Reshaping a minibinder for acylphosphatase

The target is an acylphosphatase from Pseudomonadota: MDSNSNAQARVARLIRVRGLVQGVGFRAACMRHARGLGIVGWVRNRSDGSVEALLLGAPELLDRMCAWLQGGVAGARVTGVEVEPAPLPDPAPSGFEMLPTR

The starting design is a helical minibinder of 81 residues: MTIKELAKELHKEYKIKKKKISEKFLLRFLEIAVELYFGGDSKKYELTEKDIKILKRRLKRMLKEQPKEVEEYQKKMGYFD

This is the structural model for those sequences.
């Protein structure tokens, strides 16, 4: 566990990304970027065309991830990023995964 | 019991305790918890006594551990306006 030296409380956020965001490599890009920041959780497509993610990490890192979602994925057109506090999962995820479409 | 019914009961309880938590936030918390952790359709899910105990425990934990996240979200959403 390499993140403990940063002594920041971890929070969980549920994210919904809307726009042209499916079929463009969005989930894979999210996974790479989240892993690079040390964020754990998951990402999945939703049947309504949006992408949904649960992000766990220090609030400042999650702020950076959410800002990146606006325009960090080539080929995507993001029209909205909805951010909500979420209950912390127990046990916490150990990594960042892609989940099946729901 | 539905999540709408539980949100109203929790709202009464937290109002008595003088906690600044809106019914809208409580409903949204319950929707998220049912969908993410119980695998249910929050619009139709019927809560058991066991479910209610779990949800109350997780709510208390969230309010204790993420108070600034909850406070700022409720402000952003205008839940007290």
């Amino acid at each position: 566990m390499d993140s403990n030296s940063n002594a920041q409380a971890r929070v969980a956020r549920l994210i919904r990304v809307r726009g042209l965001v499916q079929g463009v490599g969005f989930r894979a890009a999210c996974m790479r970027h989240a892993r690079g920041l040390g964020i754990v959780g998951w990402v999945r497509n939703r049947s309504d065309g949006s992408v949904e993610a649960l992000l766990l990490g220090a609030p400042e890192l999650l702020d950076r991830m959410c800002a990146w979602l606006q325009g960090g994925v080539a080929g995507a057109r993001v029209t909205g990023v909805e951010v909500e506090p979420a209950p912390l999962p127990d046990p916490a995820p150990s990594g960042f995964e892609m989940l099946p479409t729901r | 019991m539905t999540i709408k019914e539980l949100a109203k009961e929790l709202h009464k309880e937290y109002k008595i305790k003088k906690k600044k938590i809106s019914e809208k936030f409580l409903l949204r918390f319950l929707e998220i918890a049912v969908e993410l952790y119980f695998g249910g359709d929050s619009k139709k899910y019927e809560l058991t006594e066991k479910d209610i105990k779990i949800l109350k425990r997780r709510l208390k934990r969230m309010l204790k551990e993420q108070p600034k996240e909850v406070e700022e979200y409720q402000k952003k959403m205008g839940y007290f306006d």

The site follows a target strand, Val83 to Pro85, into a proline-rich loop running from Ala86 to Asp90. Nearby strands offer the hydrophobic Val11, Leu14 and Trp42, along with the charged Arg13, Arg44, Arg46 and Glu52. The binder meets this surface mainly with its second, third and fourth helices.

Every structure and every shift in binding here is a prediction, with nothing measured in a lab. Each variant is built from the best design so far, called the reference, and compared with it.

The first variant combines E69Q and Y73V in the fourth helix, and it ranks lower. Binder Glu69 forms a salt bridge with target Arg13, which neutral glutamine trades for a hydrogen bond to the backbone of target Val83. Valine still rests on target Pro85 but cannot make tyrosine's hydrogen bond to target Glu84. Either loss could be responsible.

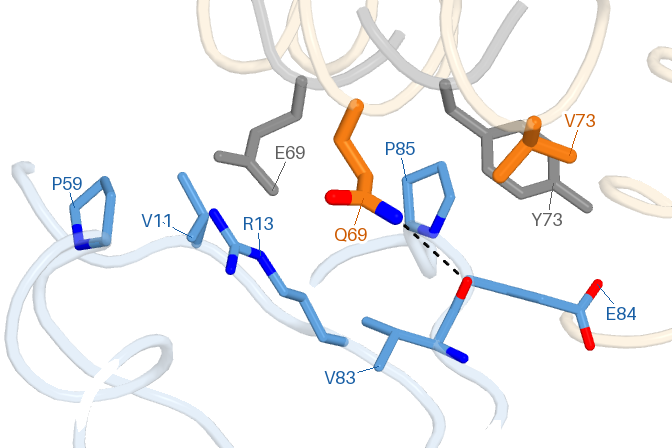
E69Q and Y73V near target Arg13, Val83, Glu84 and Pro85, with old side chains gray, new ones orange and target residues blue. In every panel, a dashed line is a polar contact in that particular model; some don't hold up in repeat predictions, and the text doesn't count them.

With Y37W in the second helix, computed binding goes down sharply. Binder Tyr37 lies against target Pro87 and Pro89 and hydrogen-bonds to the Pro87 backbone. Tryptophan keeps only the packing against Pro87. Aromatic rings generally sit well on prolines, but this loop seems to need tyrosine's particular shape and hydroxyl.

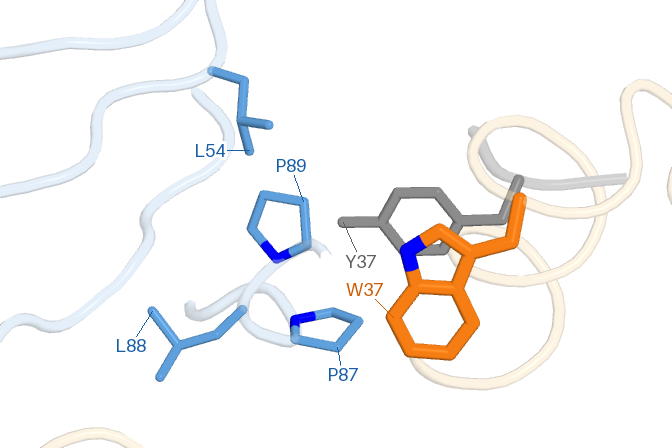
Y37W beside target Pro87, Leu88 and Pro89.

F25G, in the same helix, scores far below the reference. Binder Phe25 only grazes target Pro85, yet without it binder Gln66 loses its hydrogen bonds to the backbone of target Ala12 and Ala86. Glycine removes bulk and tends to loosen helices, so the ring may be supporting the binder's shape.

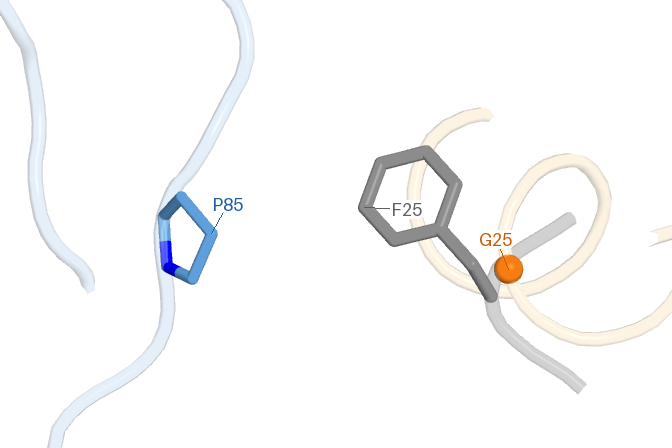
F25G beside target Pro85.

Next comes E35Q, also in the second helix, which ranks much lower. Binder Glu35 hydrogen-bonds through its backbone to target Arg102, whereas glutamine bonds to target Arg46. That exchange hardly explains so large a drop, though giving up a negative charge near several arginines may contribute.

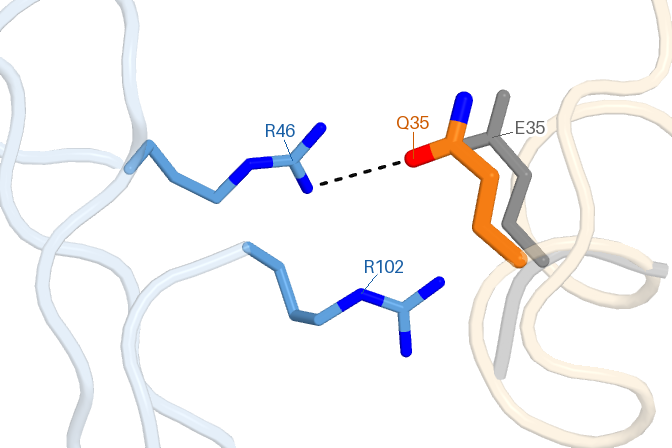
E35Q with target Arg46 and Arg102.

Making R28Q and L36M together is expected to hurt badly. In the reference, these second-helix residues do different jobs: Arg28 forms a salt bridge with target Glu84, and Leu36 covers target Leu14 and Trp42. The variant removes the charge and makes the hydrophobic side chain more flexible. It cannot be placed reliably on the target, and the two effects cannot be separated.

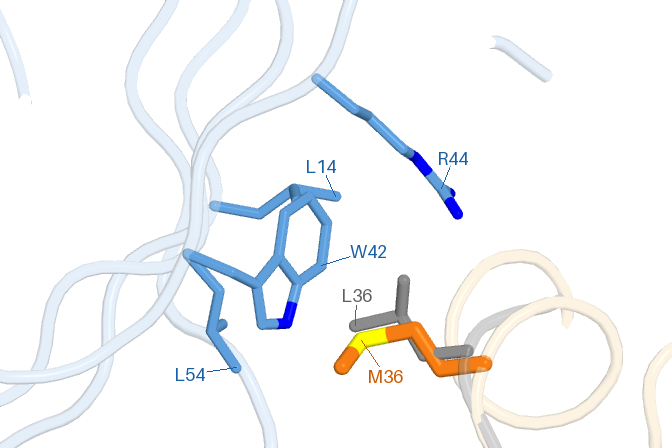
L36M, overlaid on the reference pose, near target Leu14 and Trp42.

E35D sends computed binding down. The shorter acid makes salt bridges with target Arg44, Arg46 and Arg102, but also sits close to the negative target Glu52. Meanwhile, binder Tyr37 loses its hydrogen bond to target Pro87 and its contact with Pro89. The repulsion and the looser hold on the loop may outweigh the new ion pairs.

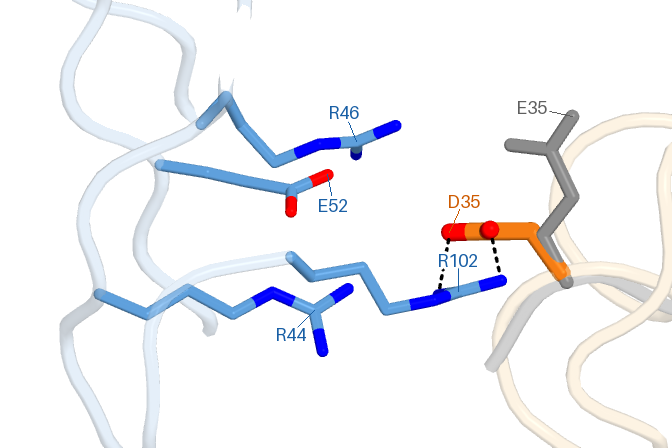
E35D among target Arg44, Arg46, Glu52 and Arg102.

The R28K variant scores below the reference. Lysine keeps the positive charge and still touches target Glu84, but the salt bridge is gone. Binder Leu36 also leaves target Trp42, and binder Tyr37 loses its hydrogen bond. Charge alone appears insufficient without arginine's longer reach and broad guanidinium group.

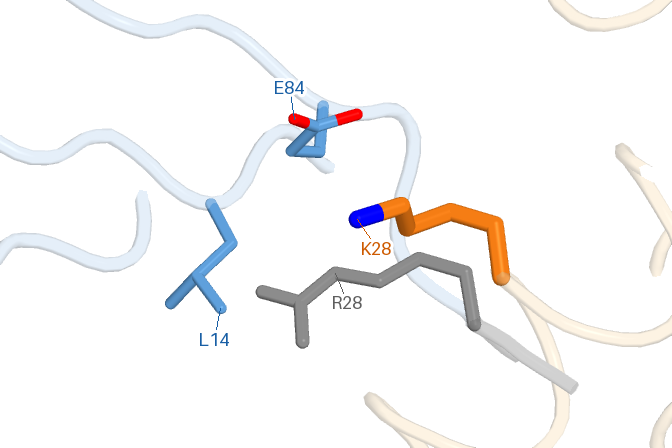
R28K beside target Leu14 and Glu84.

At the same position, R28E ranks far lower. No trustworthy bound arrangement emerges, so the new contacts are unknown. An acid replaces the partner of target Glu84, which probably turns attraction into repulsion.

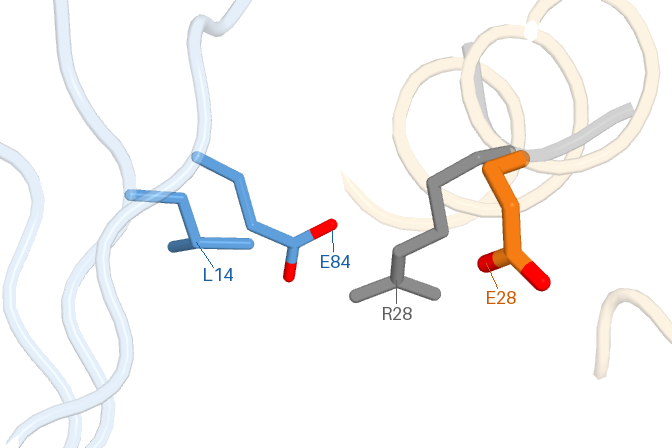
R28E, overlaid on the reference pose, with target Leu14 and Glu84.

When R28A is paired with E69L, computed binding falls steeply. The changes remove the binder's charged partners for target Glu84 and Arg13, and neither nonpolar replacement can form a salt bridge. The binder's placement is again uncertain, as is each change's share of the damage.

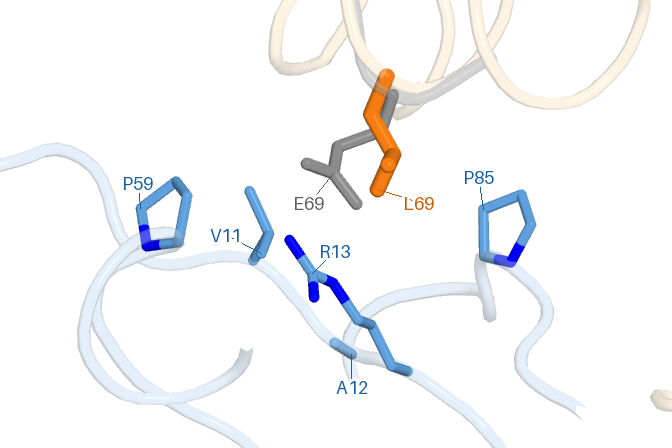
E69L, overlaid on the reference pose, near target Val11 and Arg13.

L47V ranks higher and becomes the new reference. Position 47 lies in a binder loop, where neither leucine nor valine keeps any lasting contact with the target. The smaller, branched side chain might suit the binder's own fold, but the interface offers no explanation.

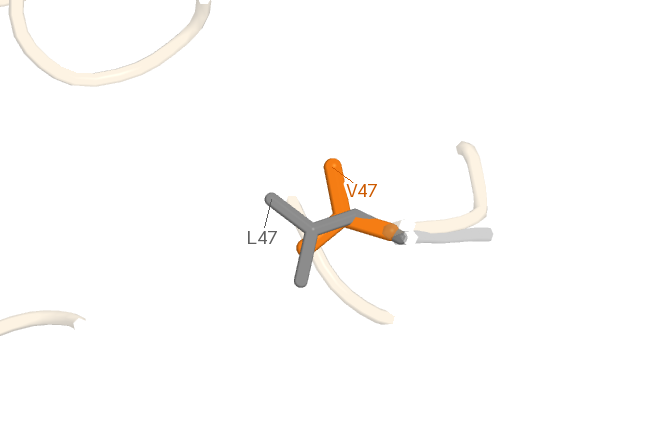
L47V, with no target residue close enough to draw.

On this background, R58E in the third helix is expected to hurt greatly. Binder Arg58 hydrogen-bonds to the backbone of target Leu88, while glutamate merely brushes target Pro87. Binder Arg61 picks up a bond to that Leu88 backbone, but binder Tyr37 loses its hydrogen bond and its contact with target Pro89. A negative charge may be unwelcome beside a target loop carrying Asp90.

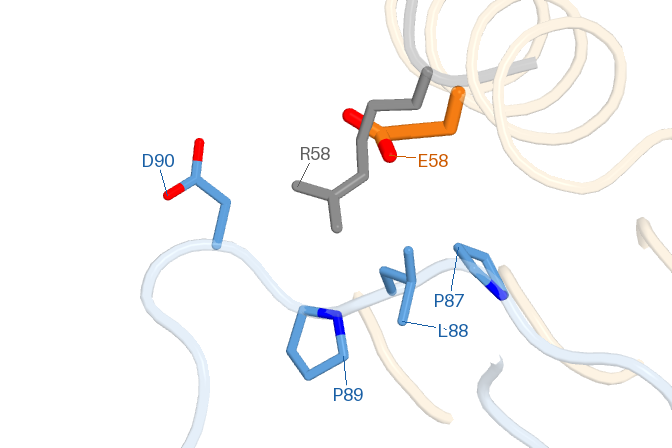
R58E along the target loop from Pro87 to Asp90.

R28H scores far below the reference. Histidine hydrogen-bonds to the backbone of target Pro85, but it is short and mostly neutral, and makes no salt bridge with target Glu84. Binder Leu36, Tyr37 and Arg58 all lose contacts, which a new salt bridge from binder Glu35 to target Arg46 apparently cannot offset. Arg28 may help align the whole interface.

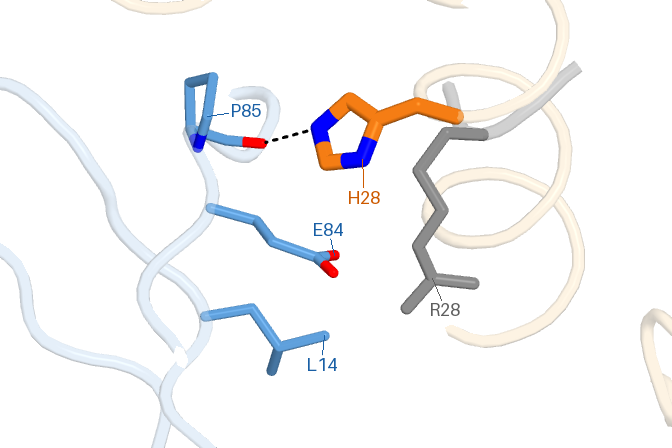
R28H with target Leu14, Glu84 and Pro85.

Computed binding goes down with L36K. Lysine still lies against target Leu14 and gains a salt bridge with target Glu52. However, it gives up leucine's contact with target Trp42 and brings a positive charge close to target Arg44 and Arg46. A hydrophobic side chain seems the better fit among these mixed charges.

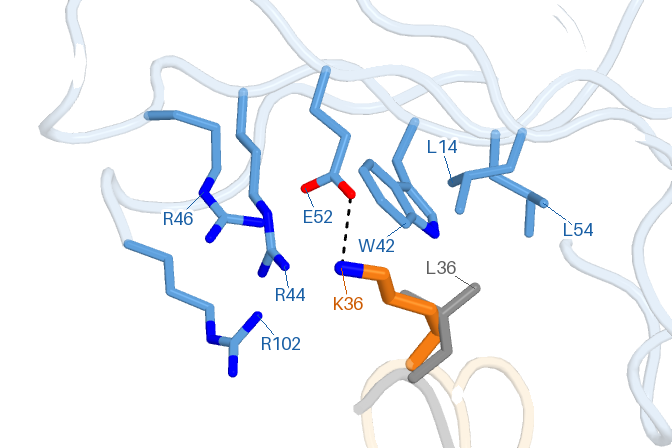
L36K among target Leu14, Trp42, Arg44, Arg46 and Glu52.

The variant carrying F29M and E35S ranks much lower. Binder Phe29, in the second helix, rests on target Pro87 in the reference, while binder Glu35 only skims target Arg102. Losing the flat ring or the negative charge could matter, but the variant yields no dependable pose to examine.

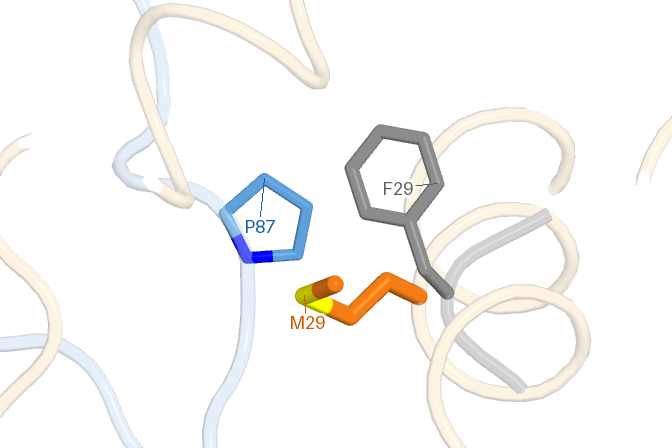
F29M, overlaid on the reference pose, beside target Pro87.

Y73M brings a large drop in computed binding. Like valine earlier, methionine keeps contact with target Pro85 but loses both the packing and the hydrogen bond with target Glu84. Other contacts shift too, with binder Ile32 leaving Glu84 and binder Met62 leaving target Pro85 and Ala86. Tyrosine's rigid ring and polar tip probably help seat the binder on this strand.

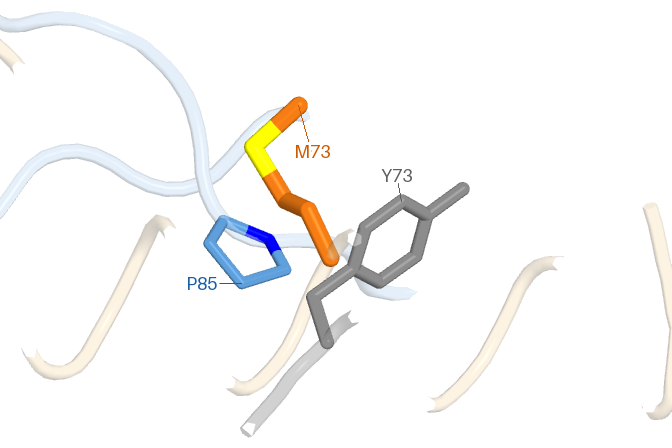
Y73M beside target Pro85, with the old binder overlaid on the new pose.

Together, S42P and M62S score above the reference, and both are carried forward. Binder position 42 is in a loop with no steady target contact before or after, and proline may stiffen it. In the third helix, Met62 lies across target Pro85, Ala86 and Pro87, whereas serine only brushes the loop. Elsewhere, binder Glu35 gains a salt bridge with target Arg46, binder Arg58 bonds to the backbone of target Asp90, and binder Arg61 settles against target Leu88. The smaller side chain may let its neighbors fit better, although either change could account for the gain.

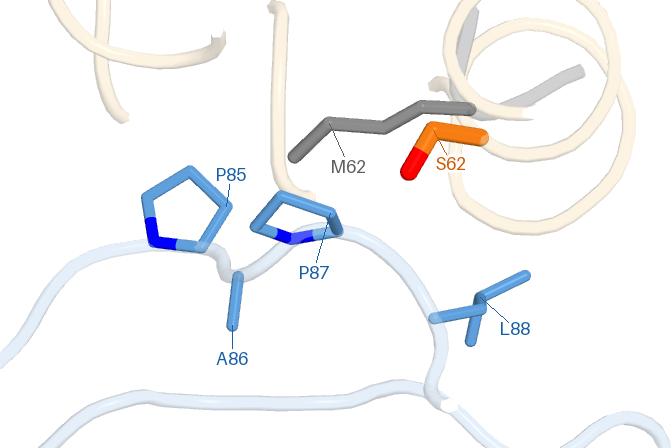
M62S alongside target Pro85, Ala86, Pro87 and Leu88.

R58M is expected to help, and it joins the reference. Methionine gives up arginine's hydrogen bonds to the backbone of target Leu88 and Asp90, and only lightly touches target Pro87 and Leu88. Binder Arg61 now bonds to the backbone of target Pro89. Arg58's bonds therefore look dispensable in this setting, which suggests that the earlier trouble with glutamate comes more from its charge than from a missing bond.

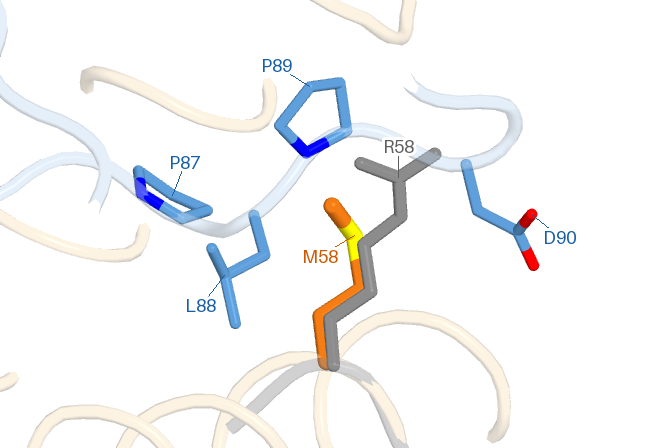
R58M along the target loop from Pro87 to Asp90.

Combining F29L with E35N gives a variant that ranks lower. Leucine preserves the contact with target Pro87 and adds target Ala86, but neutral asparagine loses the salt bridge to target Arg46. Binder Arg61 and Lys76 also lose their hydrogen bonds to the target backbone. The polar losses may outweigh the extra packing, though neither change is tested alone.

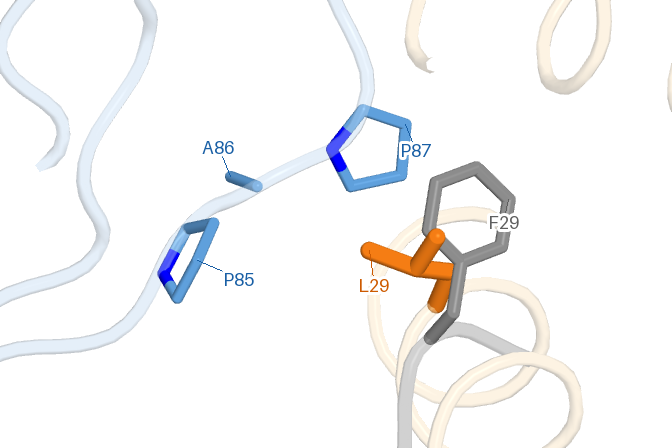
F29L near target Pro85, Ala86 and Pro87.

With Y37G and K76I, computed binding goes far down. Glycine erases everything binder Tyr37 does at target Pro87 and Pro89, and may also weaken the helix. In the fourth helix, isoleucine loses lysine's hydrogen bond to the backbone of target Val83. The result fits the earlier sensitivity of Tyr37, but K76I may contribute as well.

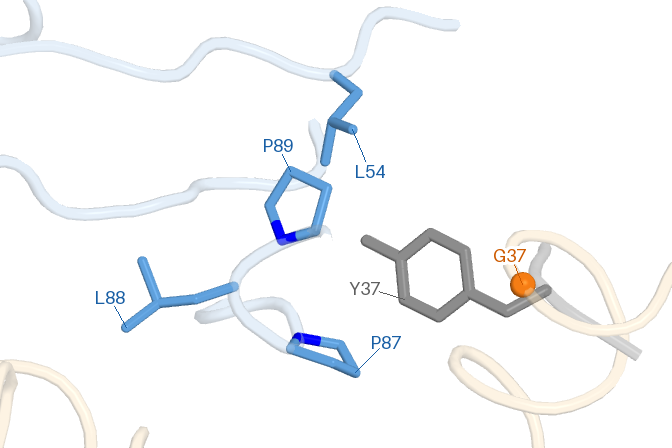
Y37G beside target Pro87, Leu88 and Pro89.

The best design carries S42P, L47V, R58M and M62S. It ranks far higher than the starting design, and its interface is predicted with confidence.

Its sequence is: MTIKELAKELHKEYKIKKKKISEKFLLRFLEIAVELYFGGDPKKYEVTEKDIKILKRMLKRSLKEQPKEVEEYQKKMGYFD

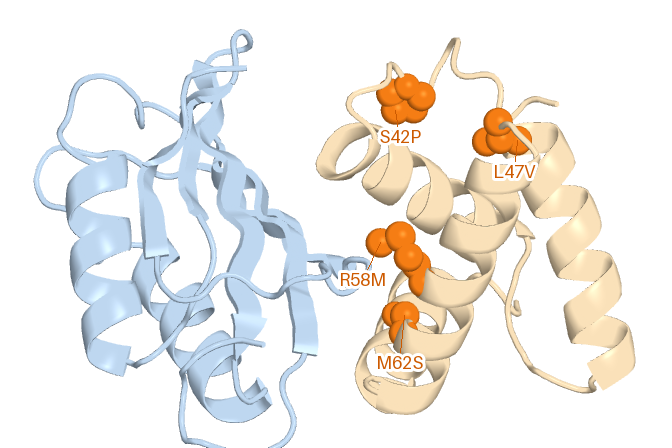
The final complex, with the target pale blue, the binder pale orange and side chains that differ from the start as orange spheres.

The predictions favor a binder that holds both the target strand around Glu84 and the proline-rich loop after it. The clearest preferences are for binder Arg28, which forms a salt bridge with target Glu84, binder Tyr73, which packs against and hydrogen-bonds to the same acid, and binder Tyr37, which covers target Pro87 and Pro89 while bonding to the loop's backbone. Binder position 36 does best with a hydrophobic leucine against target Leu14 and Trp42, and position 35 with a glutamate near target Arg46.

Around these, the best design keeps binder Phe29 and Ile32 against target Pro87, binder Glu69 paired with target Arg13, and binder Arg61, Gln66 and Lys76 bonded to the target backbone, although none of these is changed on its own. The room for predicted improvement lies in the binder's loop positions 42 and 47 and along its third helix, where an uncharged methionine at 58 and a small serine at 62 sit lightly against the target.

The predictions argue against an acid at binder position 28 or 58, a positive charge at 36, and glycine in place of the helical aromatics. They also discourage close substitutes at the key positions, where lysine for arginine, aspartate for glutamate and tryptophan for tyrosine all lower computed binding.